Designing a Minibinder Against a Pentapeptide Repeat Protein

The target is a pentapeptide repeat protein from Bacillota, possibly a single domain of a longer chain. Its binding site is formed by loops that mix aromatic and aliphatic side chains with serines, amides and acids.

Target sequence: MKIEKPRIPSYLEEQTEFHKMVEEEPYLQGLSFKNCLIREPELPCLHLDGIVFENVCFEDCNFLNIDMIDVIFENCEFNNVVFSDGAIHRTIFKTCRAMGTQFIDCVLHNIQYIECNLHYANFSGSRYKQTIYKKCDIGSSSYIQCEFKKALFEHCSLVDSEFYNTSLDGMNFATSEIDGIGVTQDLLKGAIVSTDQALQLVKLLGLIVDETELE

Starting binder, 73 residues: DILDLIKEIEDFQELARLVKDKKDKRLLQIALNYAQRLLEQAKNASPEERAIIEAIVKRYLEFFKDKIEKLLS

This is the structural model for those sequences.
Amino acid sequence: MKIEKPRIPSYLEEQTEFHKMVEEEPYLQGLSFKNCLIREPELPCLHLDGIVFENVCFEDCNFLNIDMIDVIFENCEFNNVVFSDGAIHRTIFKTCRAMGTQFIDCVLHNIQYIECNLHYANFSGSRYKQTIYKKCDIGSSSYIQCEFKKALFEHCSLVDSEFYNTSLDGMNFATSEIDGIGVTQDLLKGAIVSTDQALQLVKLLGLIVDETELE
Amino acid sequence: DILDLIKEIEDFQELARLVKDKKDKRLLQIALNYAQRLLEQAKNASPEERAIIEAIVKRYLEFFKDKIEKLLS
Repeated sequence: MKIEKPRIPSYLEEQTEFHKMVEEEPYLQGLSFKNCLIREPELPCLHLDGIVFENVCFEDCNFLNIDMIDVIFENCEFNNVVFSDGAIHRTIFKTCRAMGTQFIDCVLHNIQYIECNLHYANFSGSRYKQTIYKKCDIGSSSYIQCEFKKALFEHCSLVDSEFYNTSLDGMNFATSEIDGIGVTQDLLKGAIVSTDQALQLVKLLGLIVDETELE
Repeated sequence: DILDLIKEIEDFQELARLVKDKKDKRLLQIALNYAQRLLEQAKNASPEERAIIEAIVKRYLEFFKDKIEKLLS
């Protein structure tokens, strides 16, 4: 799978006062934010283009209808943050703590989540195109009624995650933990799983697996 | 306050049944059922994890409260 990476400008203006920047216009371009706290409880229709956030804490941020392109979040924390109804393109979340972050009804294209905590995150109603999760905790998260056009979960935890009414065709779970995954039976078609995972999934369909002959 | 959130979810589940658009109704029902499942997990969770779940569900419900009211108006 090909993933387009963020196209970050060679020069980024360093900033620490995010609120002042967005007060003039909710369109930020070519900036770097480091080691700061961002709190924007009501900032709909924010536009980010070529931005790097490093060691930033987002608290109580409502970014409804956000438009992001070419953004990197590295070692960031997201506490009570909403990106819902957003359009997010060529974005990397690396080493982020994003428990319970809301990505409802988003369009997500060329996204990488690397070593993130996304436990309880909600991606329901979203459309994905070319997204990779690597070494992420995505437990008890929701992908209810999503549309995937290429997604990969590498070495992730999806324990107790919910995929109701989401086609799993072409999705590869073989290197990830899927205990307790919620699925729609008719939509399992085309999912790629390990042998042990196949045994887990048939139990969800009501089969009783005789494990007395396994040595 | 888990009990108040459970009651609120039940109220929104009833309101969601009145939404006319079939696609919107189905999404709202699924989302509210997911919120309810998280609260059931919180009943048996540590106090710290319970507080996290309650905050997540509260924010989640605020988002859908506006959606439901618009769809019914």

The binder meets the site with its second and third helices. Every structure and every effect on binding described here comes from computational prediction, and none from measurement. Each candidate is made from, and compared with, the best design so far, called the template.

The first candidate carries Leu27→Gln in helix 2, where the leucine rests against target Asp105. The substitution is predicted to leave affinity about as it is, so the template stands. Gln27 hydrogen bonds to Asp105, apparently an even trade for the packing it replaces.

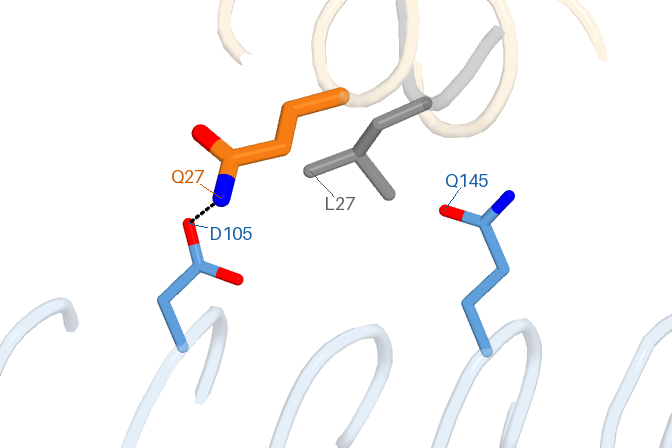
Leu27→Gln beside target Asp105 and Gln145, with the old side chain gray, the new one orange and target residues blue. These views use one predicted model apiece and draw its polar contacts as dashes; the text follows the consensus of the predictions, so the two can differ.

Ile56→Lys changes a helix 3 residue that lies against target Gly100 and Tyr120. The resulting binder is expected to grip far less firmly, and Ile56 stays. No reliable bound arrangement emerges, probably because a charged side chain is costly to bury against this glycine and aromatic ring.

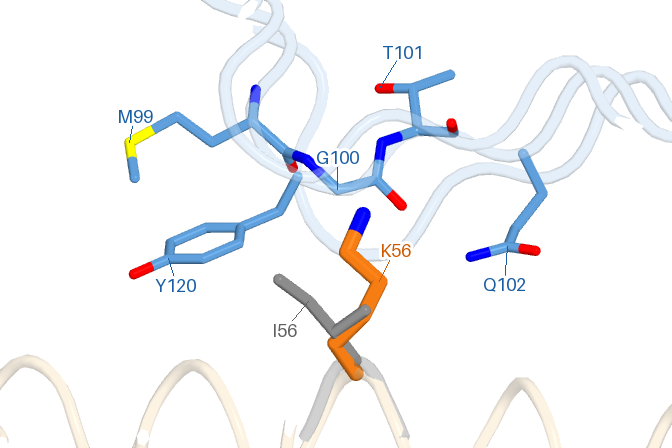
Ile56→Lys, laid onto the template's pose, with target Met99, Gly100, Gln102 and Tyr120.

Leu27→Ala shortens the side chain that touches target Asp105. The prediction is essentially no effect, and the template is unchanged. Ala27 touches target Gln145 instead, while binder Phe64 leaves target Ile104. The bulk of leucine seems dispensable here.

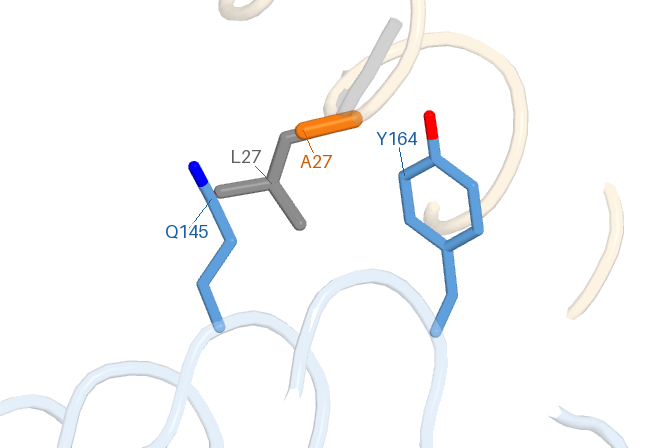
Leu27→Ala with target Gln145 and Tyr164, the old binder laid onto the new pose.

Tyr34→Trp enlarges a helix 2 ring that sits against target Asn122, Ser141 and Ser142 and hydrogen bonds to the backbone of Ser140. Predicted affinity improves greatly, and this candidate becomes the template. Trp34 keeps those contacts and adds a hydrogen bond to the Ser141 backbone.

The whole binder also shifts. Its Leu27 reaches target Tyr164 and its Ile30 reaches Glu162, while its Tyr60, Phe63 and Phe64 lose target Gln102, Leu64 and Ile104, respectively. The broader indole may cover the small polar residues more fully, though the new seating could matter as well.

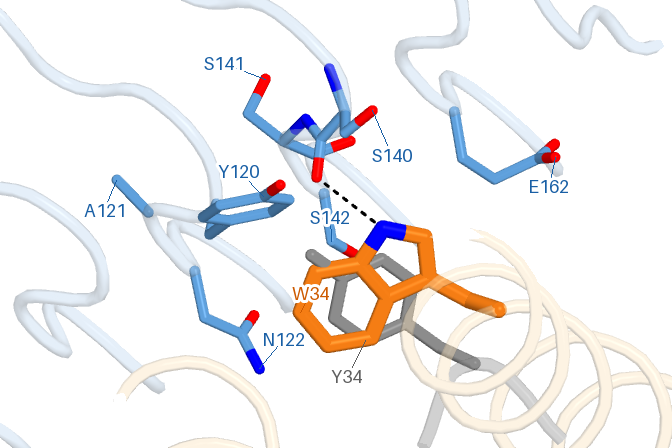
Tyr34→Trp among target Tyr120, Asn122, Ser140, Ser141, Ser142 and Glu162.

Leu27→Tyr/Phe63→Leu alters both helices. In the present template, Leu27 touches target Gln145 and Tyr164, and Phe63 touches target Ile104. The modelled grip is less firm, and the pair is set aside. Tyr27 lies against target Ile144 and Gln145, and Leu63 only grazes Ile104. Lost packing at either position could be responsible.

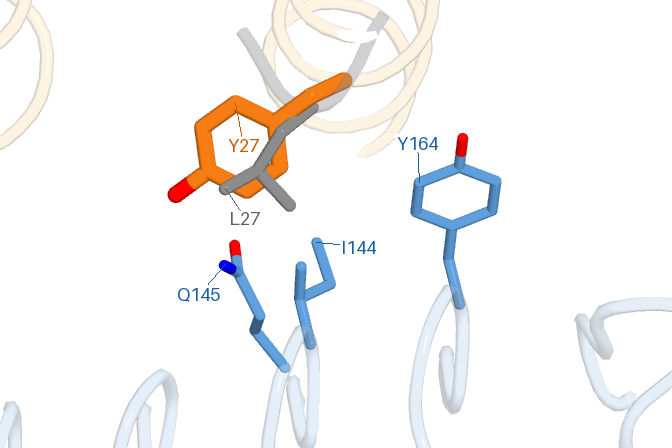
The Leu27→Tyr substitution with target Ile144, Gln145 and Tyr164.

Glu49→Lys reverses the charge of a helix 3 residue that hydrogen bonds to target Tyr120. The change is computed to be strongly unfavorable and is dropped. Lys49 hardly reaches the tyrosine, binder Ile30 loses target Glu162, and Trp34 loses its bond to target Ser141. A new salt bridge from binder Lys67 to target Asp105 does not compensate. A likely cause is that lysine cannot accept a hydrogen bond from the tyrosine hydroxyl.

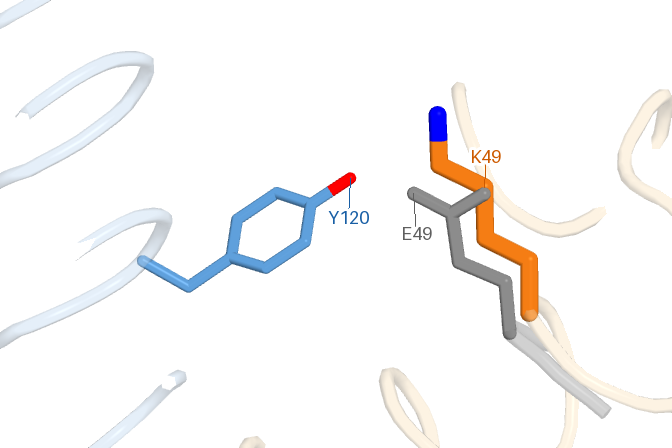
Glu49→Lys beside target Tyr120.

Arg37→Glu reverses a charge in helix 2, where the arginine forms a salt bridge with target Glu162. Predicted affinity stays about the same, and the template keeps arginine. Glu37 finds no lasting partner on the target. The bridge seems to contribute little, perhaps because water competes for both charges.

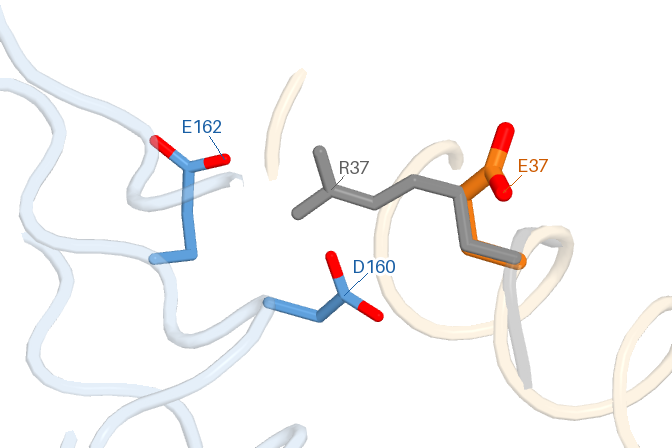
Arg37→Glu near target Asp160 and Glu162.

Ile53→Arg replaces another helix 3 residue in contact with target Tyr120. This binder is predicted to hold the target far less firmly and is discarded. Its placement is too uncertain for contacts to be read, but a long, charged side chain plausibly disrupts the nonpolar packing around the ring.

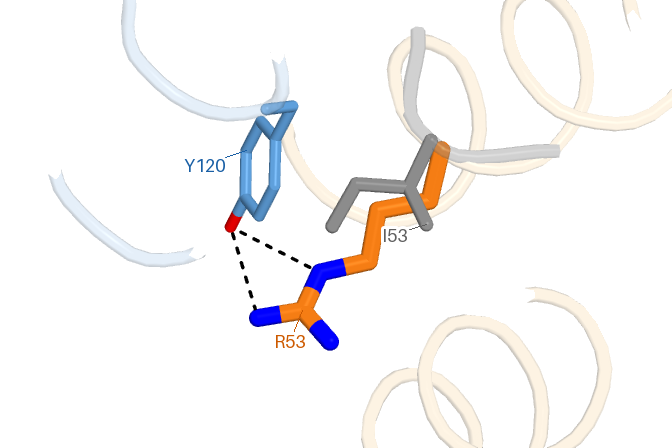
Ile53→Arg beside target Tyr120.

In Leu27→Met/Leu38→His, the first leucine touches target Gln145 and Tyr164, and the second, also in helix 2, touches Tyr120. The prediction is strongly unfavorable, and neither substitution is kept. Again no dependable complex results. Polar histidine beside Tyr120 is the likelier cause, given the tolerance of position 27, but neither change is tested alone.

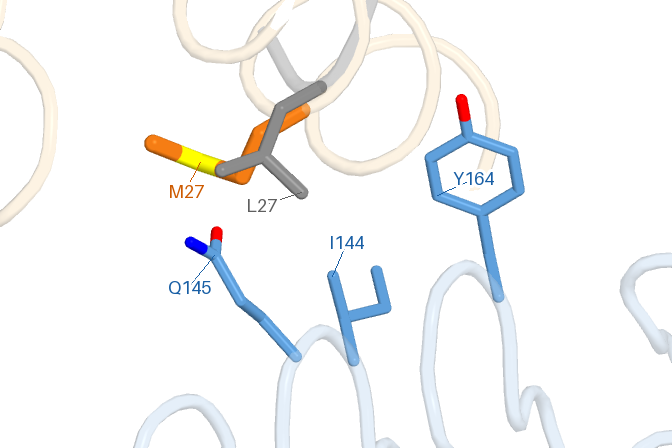
The Leu27→Met substitution with target Ile144, Gln145 and Tyr164.

Tyr60→Leu removes a helix 3 ring that now leans on target Ile104. Computed affinity weakens, so the template stands. Leu60 merely brushes target Asn122, and Trp34 loses its bond to target Ser141, although binder Ile52 gains contact with target Met99. Leucine probably gives up the ring's packing without offering a polar interaction in return.

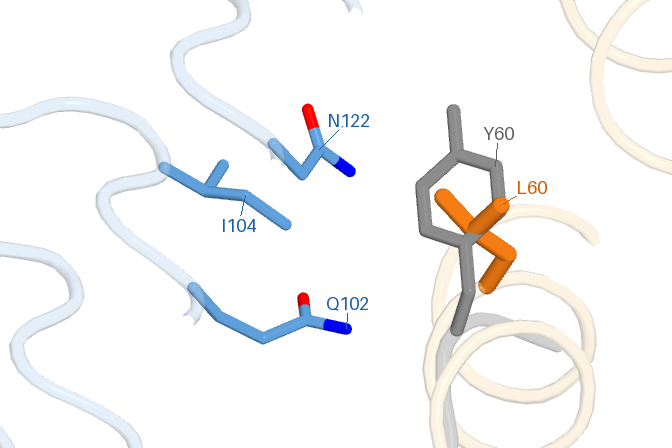
Tyr60→Leu with target Gln102, Ile104 and Asn122.

Glu49→Gln puts a neutral amide in place of the carboxylate bonded to target Tyr120. The expected grip is less firm, and glutamate stays. Gln49 still makes the hydrogen bond, so the contacts alone do not explain the loss. A preference for a negatively charged acceptor would fit both this result and the one for lysine.

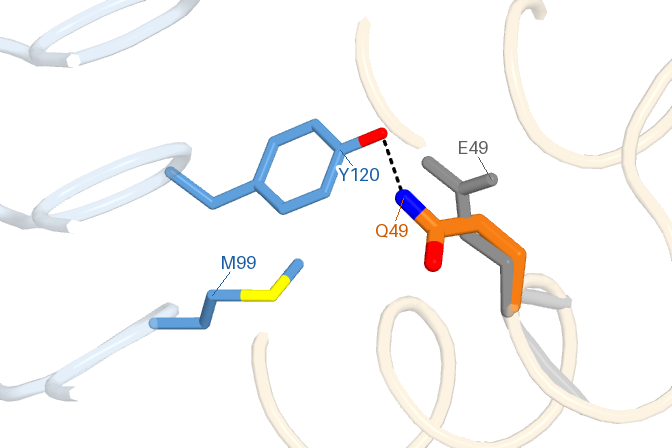
Glu49→Gln with target Met99 and Tyr120.

Leu27→Pro exchanges the leucine against target Gln145 and Tyr164 for a cyclic residue. It has no appreciable predicted effect and is not adopted. Pro27 keeps both partners, and binder Trp34 adds packing against target Ser140. Proline often disrupts helices, but may be tolerated this early in helix 2.

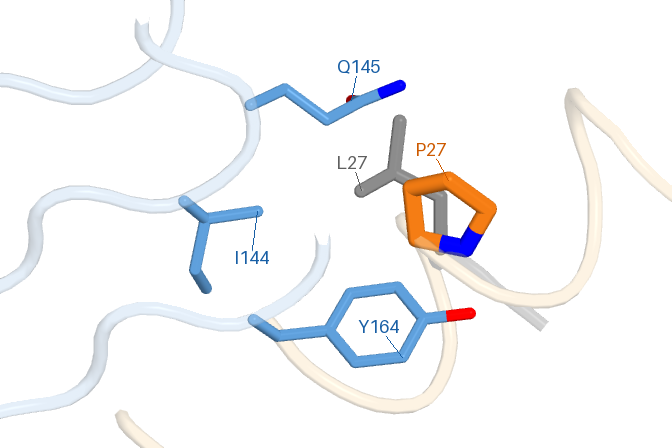
Leu27→Pro with target Ile144, Gln145 and Tyr164.

Leu27→Ile moves the branch point of that same side chain, which touches target Gln145 and Tyr164. Predicted affinity improves, and Ile27 joins Trp34 in the template. The isoleucine retains only Gln145 as a partner, so the contacts offer no clear reason for the gain.

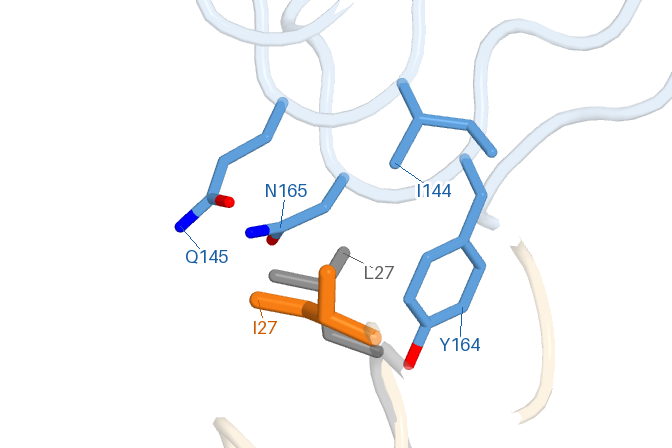
Leu27→Ile with target Ile144, Gln145, Tyr164 and Asn165.

Ile30→Leu makes the opposite exchange one helical turn along, where isoleucine meets target Ile144, Glu162 and Tyr164. This binder is predicted to grip more firmly and becomes the template. Leu30 keeps Ile144 and Tyr164 and trades Glu162 for Asn165. Binder Trp34 now touches Glu162, and binder Arg59 bonds to the backbone of target Asn80. Meanwhile binder Arg26 leaves Tyr164, and Trp34 loses its bond to target Ser141. Leucine's shape may let its neighbors settle more comfortably.

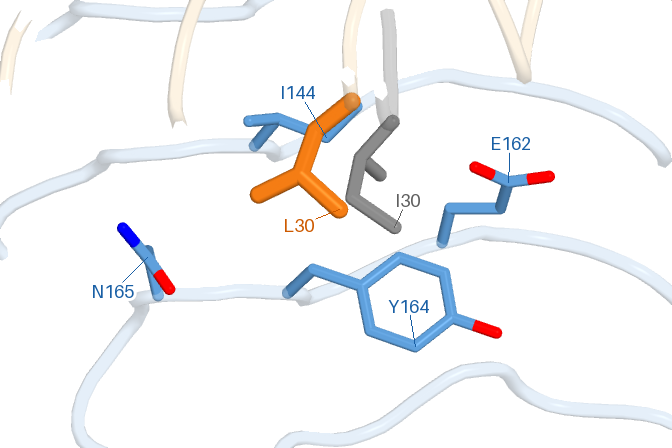
Ile30→Leu with target Ile144, Glu162, Tyr164 and Asn165.

Tyr60→Asn/Phe63→Arg replaces the aromatic residues resting on target Ile104 with polar ones. The prediction is favorable, and both enter the template. Asn60 lies against target Gln102 and hydrogen bonds to Asn122. Arg63 keeps contact with Ile104 while forming salt bridges with target Asp85 and Asp105, and the backbone of binder Arg59 gains a bond to Gln102. The pair appears to complement the local amides and acids, although neither substitution can be credited separately.

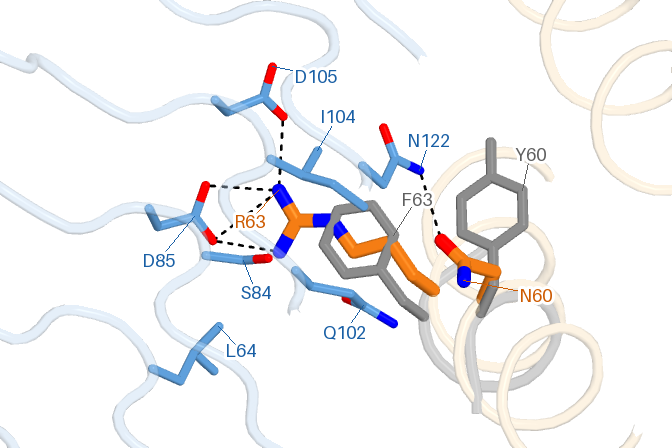
Tyr60→Asn/Phe63→Arg with target Asp85, Gln102, Ile104, Asp105 and Asn122.

The best design overall carries Leu27→Ile/Ile30→Leu/Tyr34→Trp/Tyr60→Asn/Phe63→Arg. It is predicted to bind far better than the starting binder, and its interface is modelled with confidence.

Final sequence: DILDLIKEIEDFQELARLVKDKKDKRILQLALNWAQRLLEQAKNASPEERAIIEAIVKRNLERFKDKIEKLLS

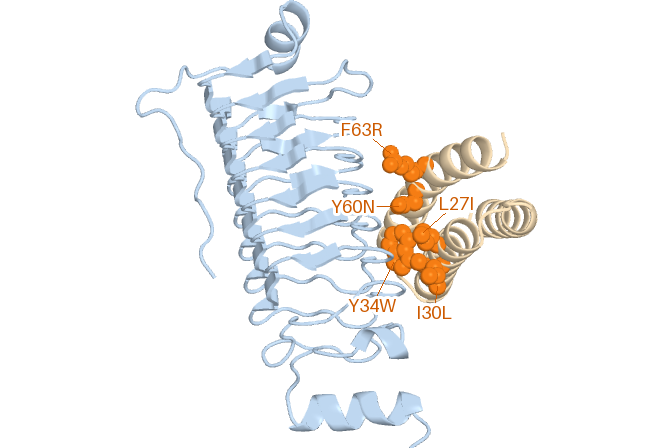
The final complex, with the target pale blue, the binder pale orange and the side chains that differ from the start as orange spheres.

The predictions favor a binder built around two regions. One is Trp34, whose large ring covers target Asn122, Ser141 and Ser142 and bonds to the Ser140 backbone. The other surrounds target Tyr120, with nonpolar binder residues at 38, 53 and 56 and glutamate at 49. Positive charge at 49, 53 or 56 is best avoided, as is a neutral amide at 49 and possibly histidine at 38.

Elsewhere on the binder, the predictions prefer leucine at 30 and isoleucine at 27, although position 27 tolerates varied side chains and the salt bridge from 37 appears optional. In helix 3 they disfavor leucine at 60 and favor asparagine there together with arginine at 63, which sets an amide against the target's amides and a positive charge against its aspartates.